Fitting an antibody to a ubiquitin-like domain

How can an antibody cover a surface where greasy side chains, exposed backbone and charges of both signs lie close together? That is the problem posed by this site on a ubiquitin-like domain-containing protein from Eubacteriales. All structures and changes in binding described here are computed, not measured.

The target sequence: MDKINVEVIVPAINKKYEFLLPIVMKVNVAKQLMTGIVCNLEGINFDNENLMLCYIDKGEEIGSNLSIEEAGIKDGSKLLMV

The starting antibody Fv: VH: QVQLQESGPGLVKPSETLSLTCTVSGFSKGYAYYHWVRQAPGKGLEWLGVILDSGKYNYNTPFTSRLTISVDTSKNQFSLKLSSVTAADTAVYYCARVDLLSREHWGQGTLVTVSS VL: EIVLTQSPDFQSVTPKEKVTITCRASQSVSTRLHWYQQKPDQSPKLLIKHATTRESGIPSRFSGSGSGTDFTLTINSLEAEDAATYYCQQHYPSKITFGQGTKLEIK

Structure prediction before any mutation:
Amino acid sequence: MDKINVEVIVPAINKKYEFLLPIVMKVNVAKQLMTGIVCNLEGINFDNENLMLCYIDKGEEIGSNLSIEEAGIKDGSKLLMV
Amino acid sequence: QVQLQESGPGLVKPSETLSLTCTVSGFSKGYAYYHWVRQAPGKGLEWLGVILDSGKYNYNTPFTSRLTISVDTSKNQFSLKLSSVTAADTAVYYCARVDLLSREHWGQGTLVTVSS
Amino acid sequence: EIVLTQSPDFQSVTPKEKVTITCRASQSVSTRLHWYQQKPDQSPKLLIKHATTRESGIPSRFSGSGSGTDFTLTINSLEAEDAATYYCQQHYPSKITFGQGTKLEIK
């Protein structure tokens, strides 16, 4: 498995997105890219440095220096961007 | 909007190398997956391989010894080289870009004929 | 290699009728299956991604269902412009294969 589908929920704007992420990508890189895409699509300015990417079940922040695979994020995983 | 255009020779002699370039326009940045797919006349679709912006790639198994896909993000281009071609490699060749939201953009396709 | 087998290979259909095309995978592909439409002399067009999600701009008469090994593309109330060849495509876990195609013609 070299890439996975991940649902990212952005509660502040009541939106969710399905991203296709490479499993070797670092979480901080993925967050930066996804934040940029969301901002562009919605015509808004989120500050990437103030957003957290969290596991949906516990709200626990995902380690930014982990890869997607190392973070245990799997195909069909749901994440929060808060 | 994002547009893709294949370019390269439409006629290639047997045993030579087929070489195509796909130019991506209407887009200034973004992470994506870059694919090559072909279709022999009257036949179905055949995936050849993918390359990422990072240069990481994956090829369809029958082509691993003959296929090279490369990407030049500074030129918004990616390319295909298929060595040692035969008449069986005659096909319409498509390039495609898939972004992180799984949105797809395909080139119009270019016919490459392998003939002596 | 994951083999996708479509049924039927060909179907001649009356406008306004419902069409069902199936795709069976030789092993589970989870929901990592797409449906494409291809008209003569055109590139493939994505209709349904991830088994069930209709791509932006695709008419609501197209729907997809299934997971694992058995998938279905449904066209409710077929229109003349839907005459085309339809392909399923899997991308699980990483390499891509296409079904052999289903050609739809209008009576």

H: and L: mark the antibody's heavy and light chains, target residues have no prefix, and numbering runs sequentially along each chain. Each mutant is compared with the parent sequence, the best design up to that point.

How does H:Y33->H, in CDR-H1, stack up against the parent sequence?

Result: Far behind it in predicted binding. The tyrosine rests against K3, L20 and P22 and hydrogen-bonds to the L20 backbone. The mutant cannot be placed reliably on the target, perhaps because histidine is too short to do both jobs.

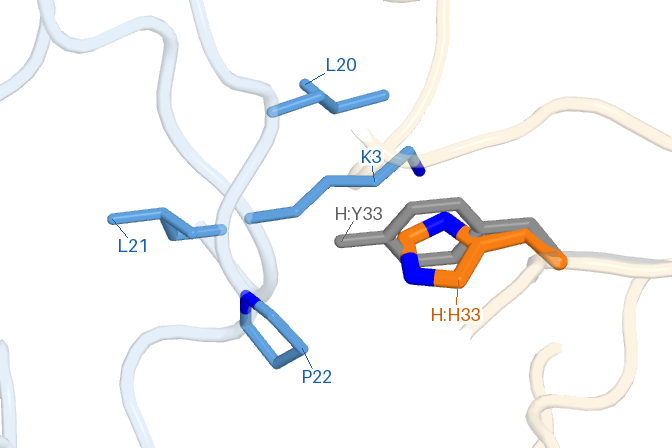
H:Y33->H is overlaid on the parent's pose near K3, L20, L21 and P22, with the old side chain gray, the new one orange and target residues blue. Each close-up shows one of several predicted models, with close polar atoms joined by dashes; a bond that most other predictions lack is treated as absent in the text.

What does L:S30->D, in CDR-L1, do to binding?

Result: It is predicted to impair binding. Serine only grazes D75, whereas aspartate sets a negative charge beside that acid, probably causing repulsion. M1 also shifts from L:Y92 and L:P93 to H:L52.

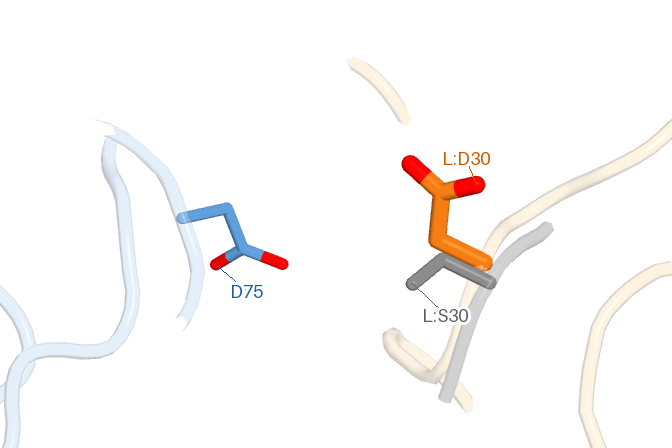
L:S30->D is shown beside D75.

Is H:S102->G, in CDR-H3, likely to harm binding?

Result: Yes, it is predicted to be harmful. Serine lightly touches N5 and L20, while glycine brushes only L20. The hydrogen bond from L:H50 to N5 disappears and M1 moves toward the heavy chain, so a looser loop may be unsettling its neighbours.

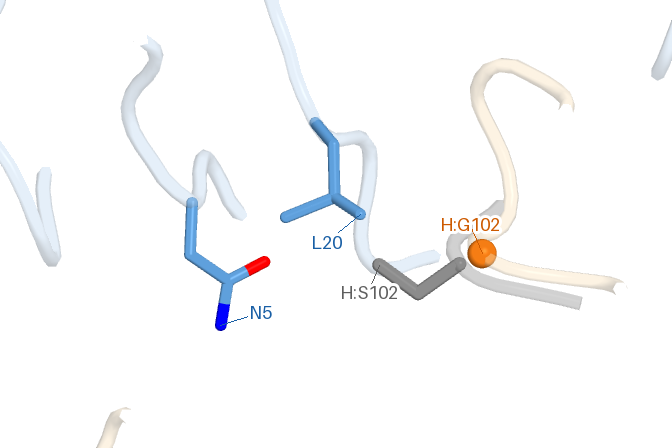
H:S102->G is shown with N5 and L20.

How does H:N58->D, in CDR-H2, compare with the parent sequence?

Result: Ahead of it in predicted binding, so it is carried forward. The residue trades a faint contact with D2 for one with M1. Elsewhere, H:L101 meets L41 and L:S94 gains a backbone hydrogen bond to K3, which may explain the gain. M1 also leaves L:Y92 and L:P93 for H:L52, but it does that in poorer mutants too.

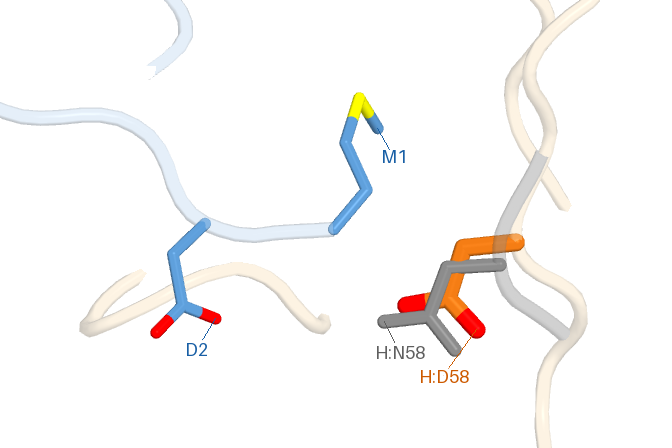
H:N58->D is shown with M1 and D2.

What effect does H:K56->N, also in CDR-H2, have?

Result: It enhances computed binding and joins the parent sequence. Lysine lies against V24, which asparagine hardly reaches. Reduced contact does not explain an improvement, though removing a charge from beside a nonpolar residue may help.

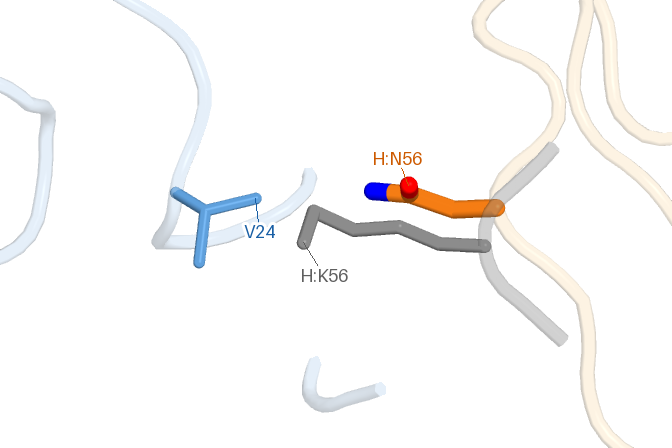
H:K56->N is shown beside V24.

Is L:P93->G, in CDR-L3, likely to be harmful?

Result: Yes, binding is expected to weaken. Proline sits against D2, and its backbone hydrogen-bonds to that of K3. Glycine merely skims K3, while the bond from L:S94 to K3 and the contact of H:L52 with M1 vanish. The loop may become too flexible.

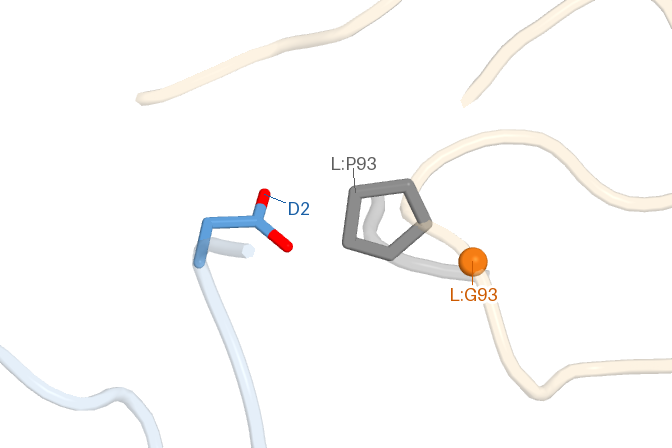
L:P93->G is shown beside D2.

Where does L:K95->L, in CDR-L3, stand against the parent sequence?

Result: Ahead of it in modelled binding, and the replacement is kept. Neither side chain makes lasting contact with the target, although H:D58 now settles against M1. The benefit appears to be indirect.

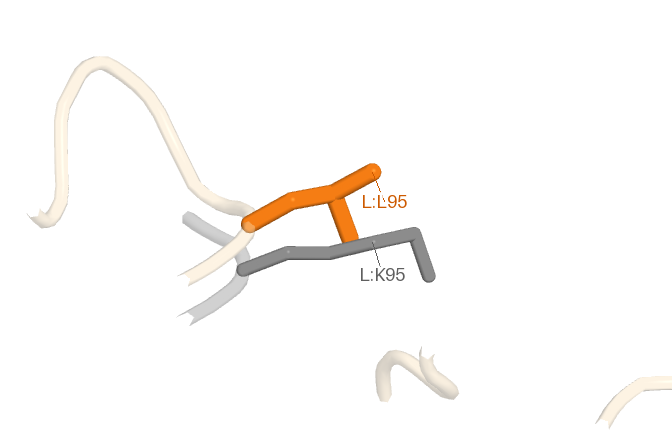
L:K95->L is shown with no target residue close enough to draw.

What does L:H91->D, in CDR-L3, do to binding?

Result: It leaves predicted binding about the same and is not kept. Histidine has no stable contact, while aspartate meets K3 in a salt bridge. Other changes may cancel that gain: L:R32 now lies near the like charge of K3, H:L100 loses L21, L:H50 loses E18, and L:S94 loses its bond to K3.

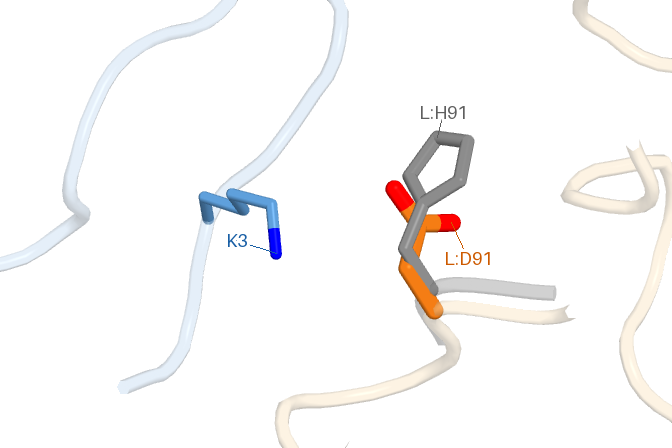
L:H91->D is shown beside K3.

Is L:P93->G likely to hurt now that the parent sequence carries L:L95?

Result: Yes, computed binding falls again. Glycine makes a backbone hydrogen bond to K3 this time, but the contact with D2 and the bond from L:S94 to K3 are still lost.

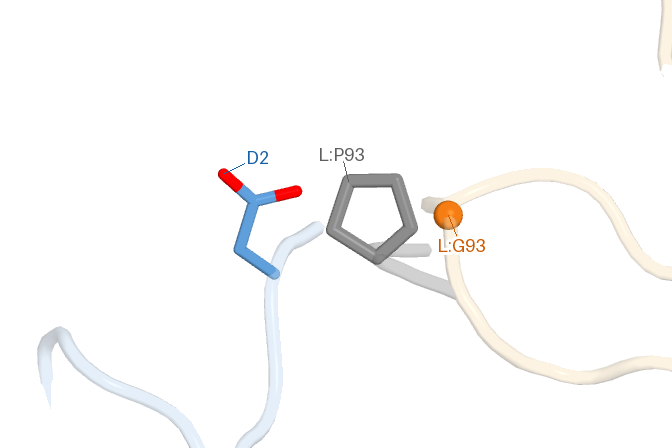
L:P93->G is shown again with D2.

How does H:L101->K, in CDR-H3, measure up?

Result: Far behind the parent sequence in predicted binding. Leucine nestles among F19, I37 and L41, and the mutant has no dependable bound structure. Burying a charge in this hydrophobic patch is probably too costly.

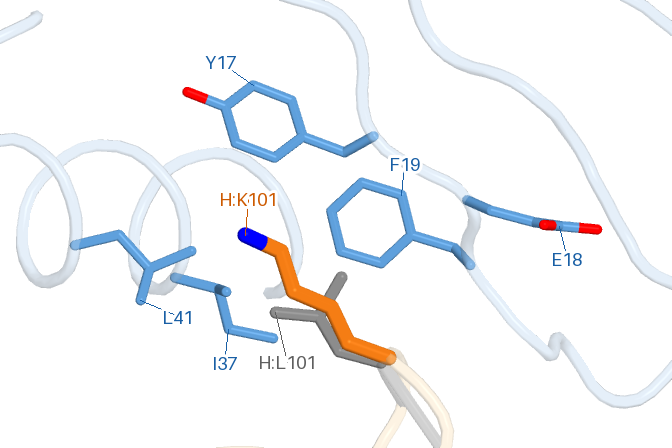
H:L101->K is overlaid on the parent's pose near Y17, E18, F19, I37 and L41.

What happens to binding with H:R103->M, in CDR-H3?

Result: It is predicted to suffer greatly. Arginine only brushes L41, and methionine holds no contact. L:P93 loses its backbone bond to K3 and L:H50 loses E18, although H:N56 gains M1 and L:S94 bonds to D2. Arginine may support the loop arrangement, since its own contact cannot explain so large a loss.

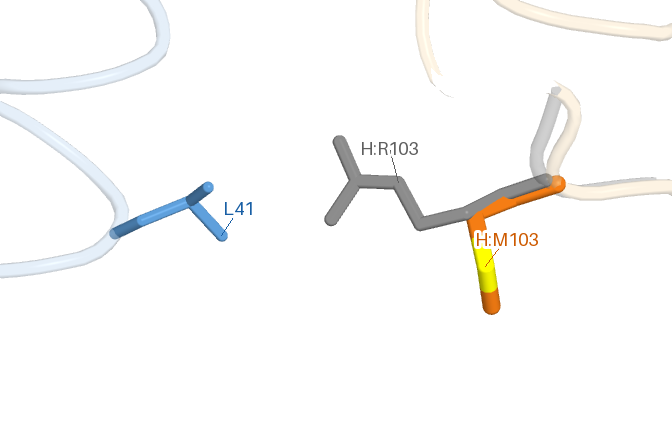
H:R103->M is shown beside L41.

Is H:L100->M, in CDR-H3, likely to damage binding?

Result: Yes, modelled binding is weaker. Methionine keeps the backbone bond with L20 and the contacts with L33 and I37, but loses L21. L:P93 and L:S94 also lose their bonds to K3 as L:S94 turns to D2. Branched leucine seems the better fit.

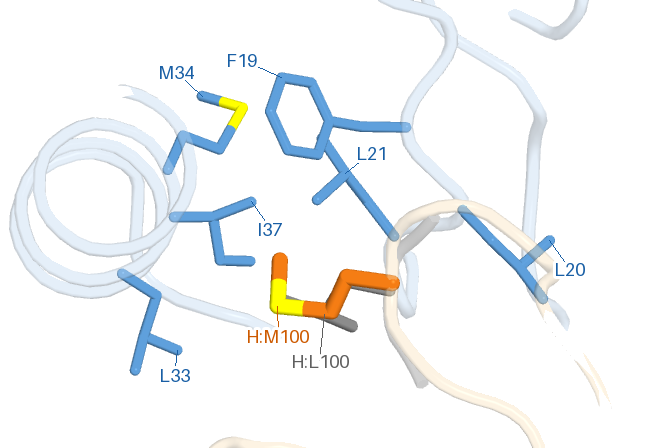
H:L100->M is shown among F19, L20, L21, L33, M34 and I37.

How does L:S94->W, in CDR-L3, fare against the parent sequence?

Result: Far behind it in computed binding. Serine touches M1 and makes a backbone hydrogen bond to K3. Tryptophan spreads over M1, D2 and K3 without that bond, and L:P93 loses its hold on D2 and K3. The bulky ring probably displaces the loop, so touching more residues need not help.

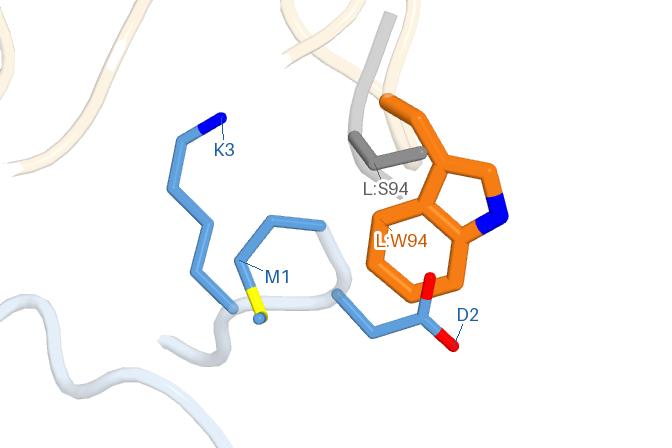
L:S94->W is shown with M1, D2 and K3.

What does H:Y31->V, in CDR-H1, do to binding?

Result: It sharply impairs predicted binding. Tyrosine spans P22, M25 and L33, while valine reaches only L33. Being hydrophobic is apparently not enough without the ring's breadth.

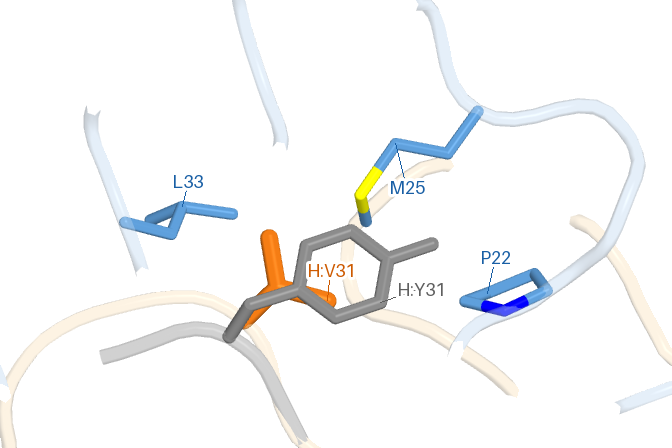
H:Y31->V is shown with P22, M25 and L33.

Is L:P93->R, in CDR-L3, likely to be harmful?

Result: No, it is predicted to be roughly neutral, and proline stays. Arginine retains a backbone bond to K3 but, like glycine, loses D2 and the bond from L:S94 to K3. Those losses alone therefore cannot explain glycine's result. A less flexible backbone than glycine's may help, as may a new salt bridge from L:R32 to E18, though L:R32 gives up its bond to K3.

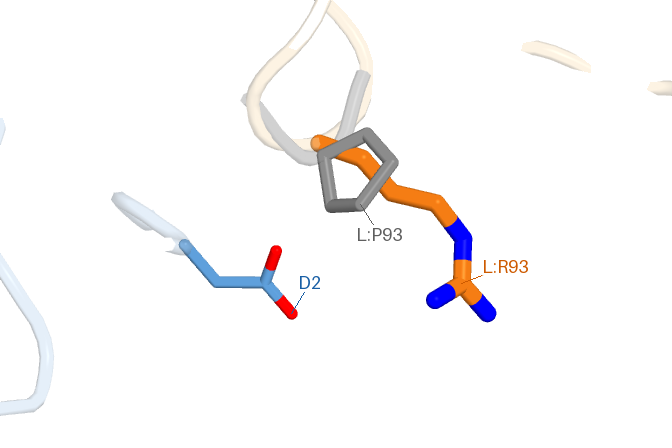
L:P93->R is shown beside D2.

How does H:R103->Y, in CDR-H3, stack up against the parent sequence?

Result: Far behind it in expected binding. Like methionine, tyrosine loses the faint touch on L41, and the backbone bond between L:P93 and K3 again disappears. The bond from L:S94 to K3 goes too. Both mutants suggest an indirect role for arginine that the contacts leave unclear.

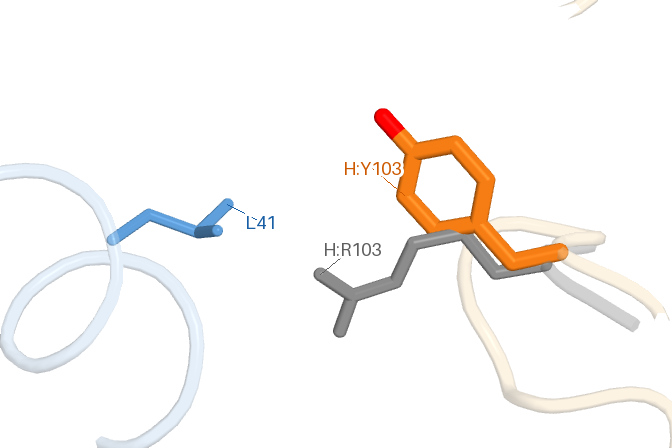
H:R103->Y is shown beside L41.

The best design overall combines H:N58->D, H:K56->N and L:K95->L. It is predicted to bind far better than the start, and its interface is modelled with confidence.

Its sequence: VH: QVQLQESGPGLVKPSETLSLTCTVSGFSKGYAYYHWVRQAPGKGLEWLGVILDSGNYDYNTPFTSRLTISVDTSKNQFSLKLSSVTAADTAVYYCARVDLLSREHWGQGTLVTVSS VL: EIVLTQSPDFQSVTPKEKVTITCRASQSVSTRLHWYQQKPDQSPKLLIKHATTRESGIPSRFSGSGSGTDFTLTINSLEAEDAATYYCQQHYPSLITFGQGTKLEIK

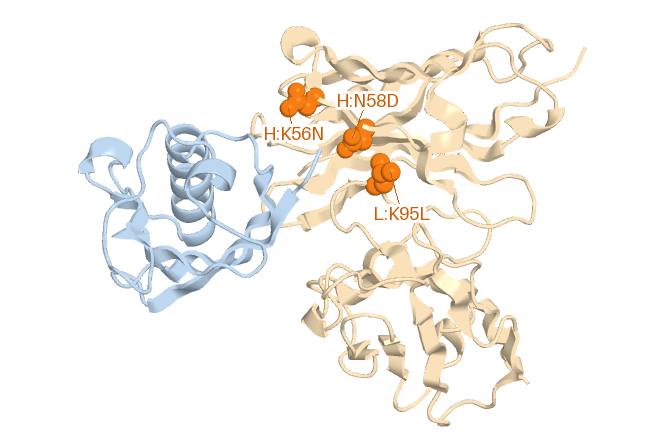
The final complex is shown with the target pale blue, the antibody pale orange and side chains that differ from the start as orange spheres.

What, then, does this target want? On its hydrophobic face, the predictions favor tyrosines at H:31 and H:33 around P22, and leucines at H:100 and H:101 against the helix bearing I37. H:Y33 and H:L100 also hydrogen-bond to the L20 backbone. On the polar side, they favor a CDR-L3 that keeps backbone bonding to K3, with proline or arginine at L:93 and a small serine at L:94. L:R32 pairs with D75 and L:H50 bonds to N5, though neither is tested by replacement.

Around the rim, the predictions favor aspartate at H:58, which ends up hydrogen-bonded to the M1 backbone, along with asparagine at H:56, leucine at L:95 and arginine at H:103. They argue against shrinking the tyrosines, putting a charge in the hydrophobic patch, placing an acid beside D75, adding bulk at L:94, or using glycine at L:93 or H:102.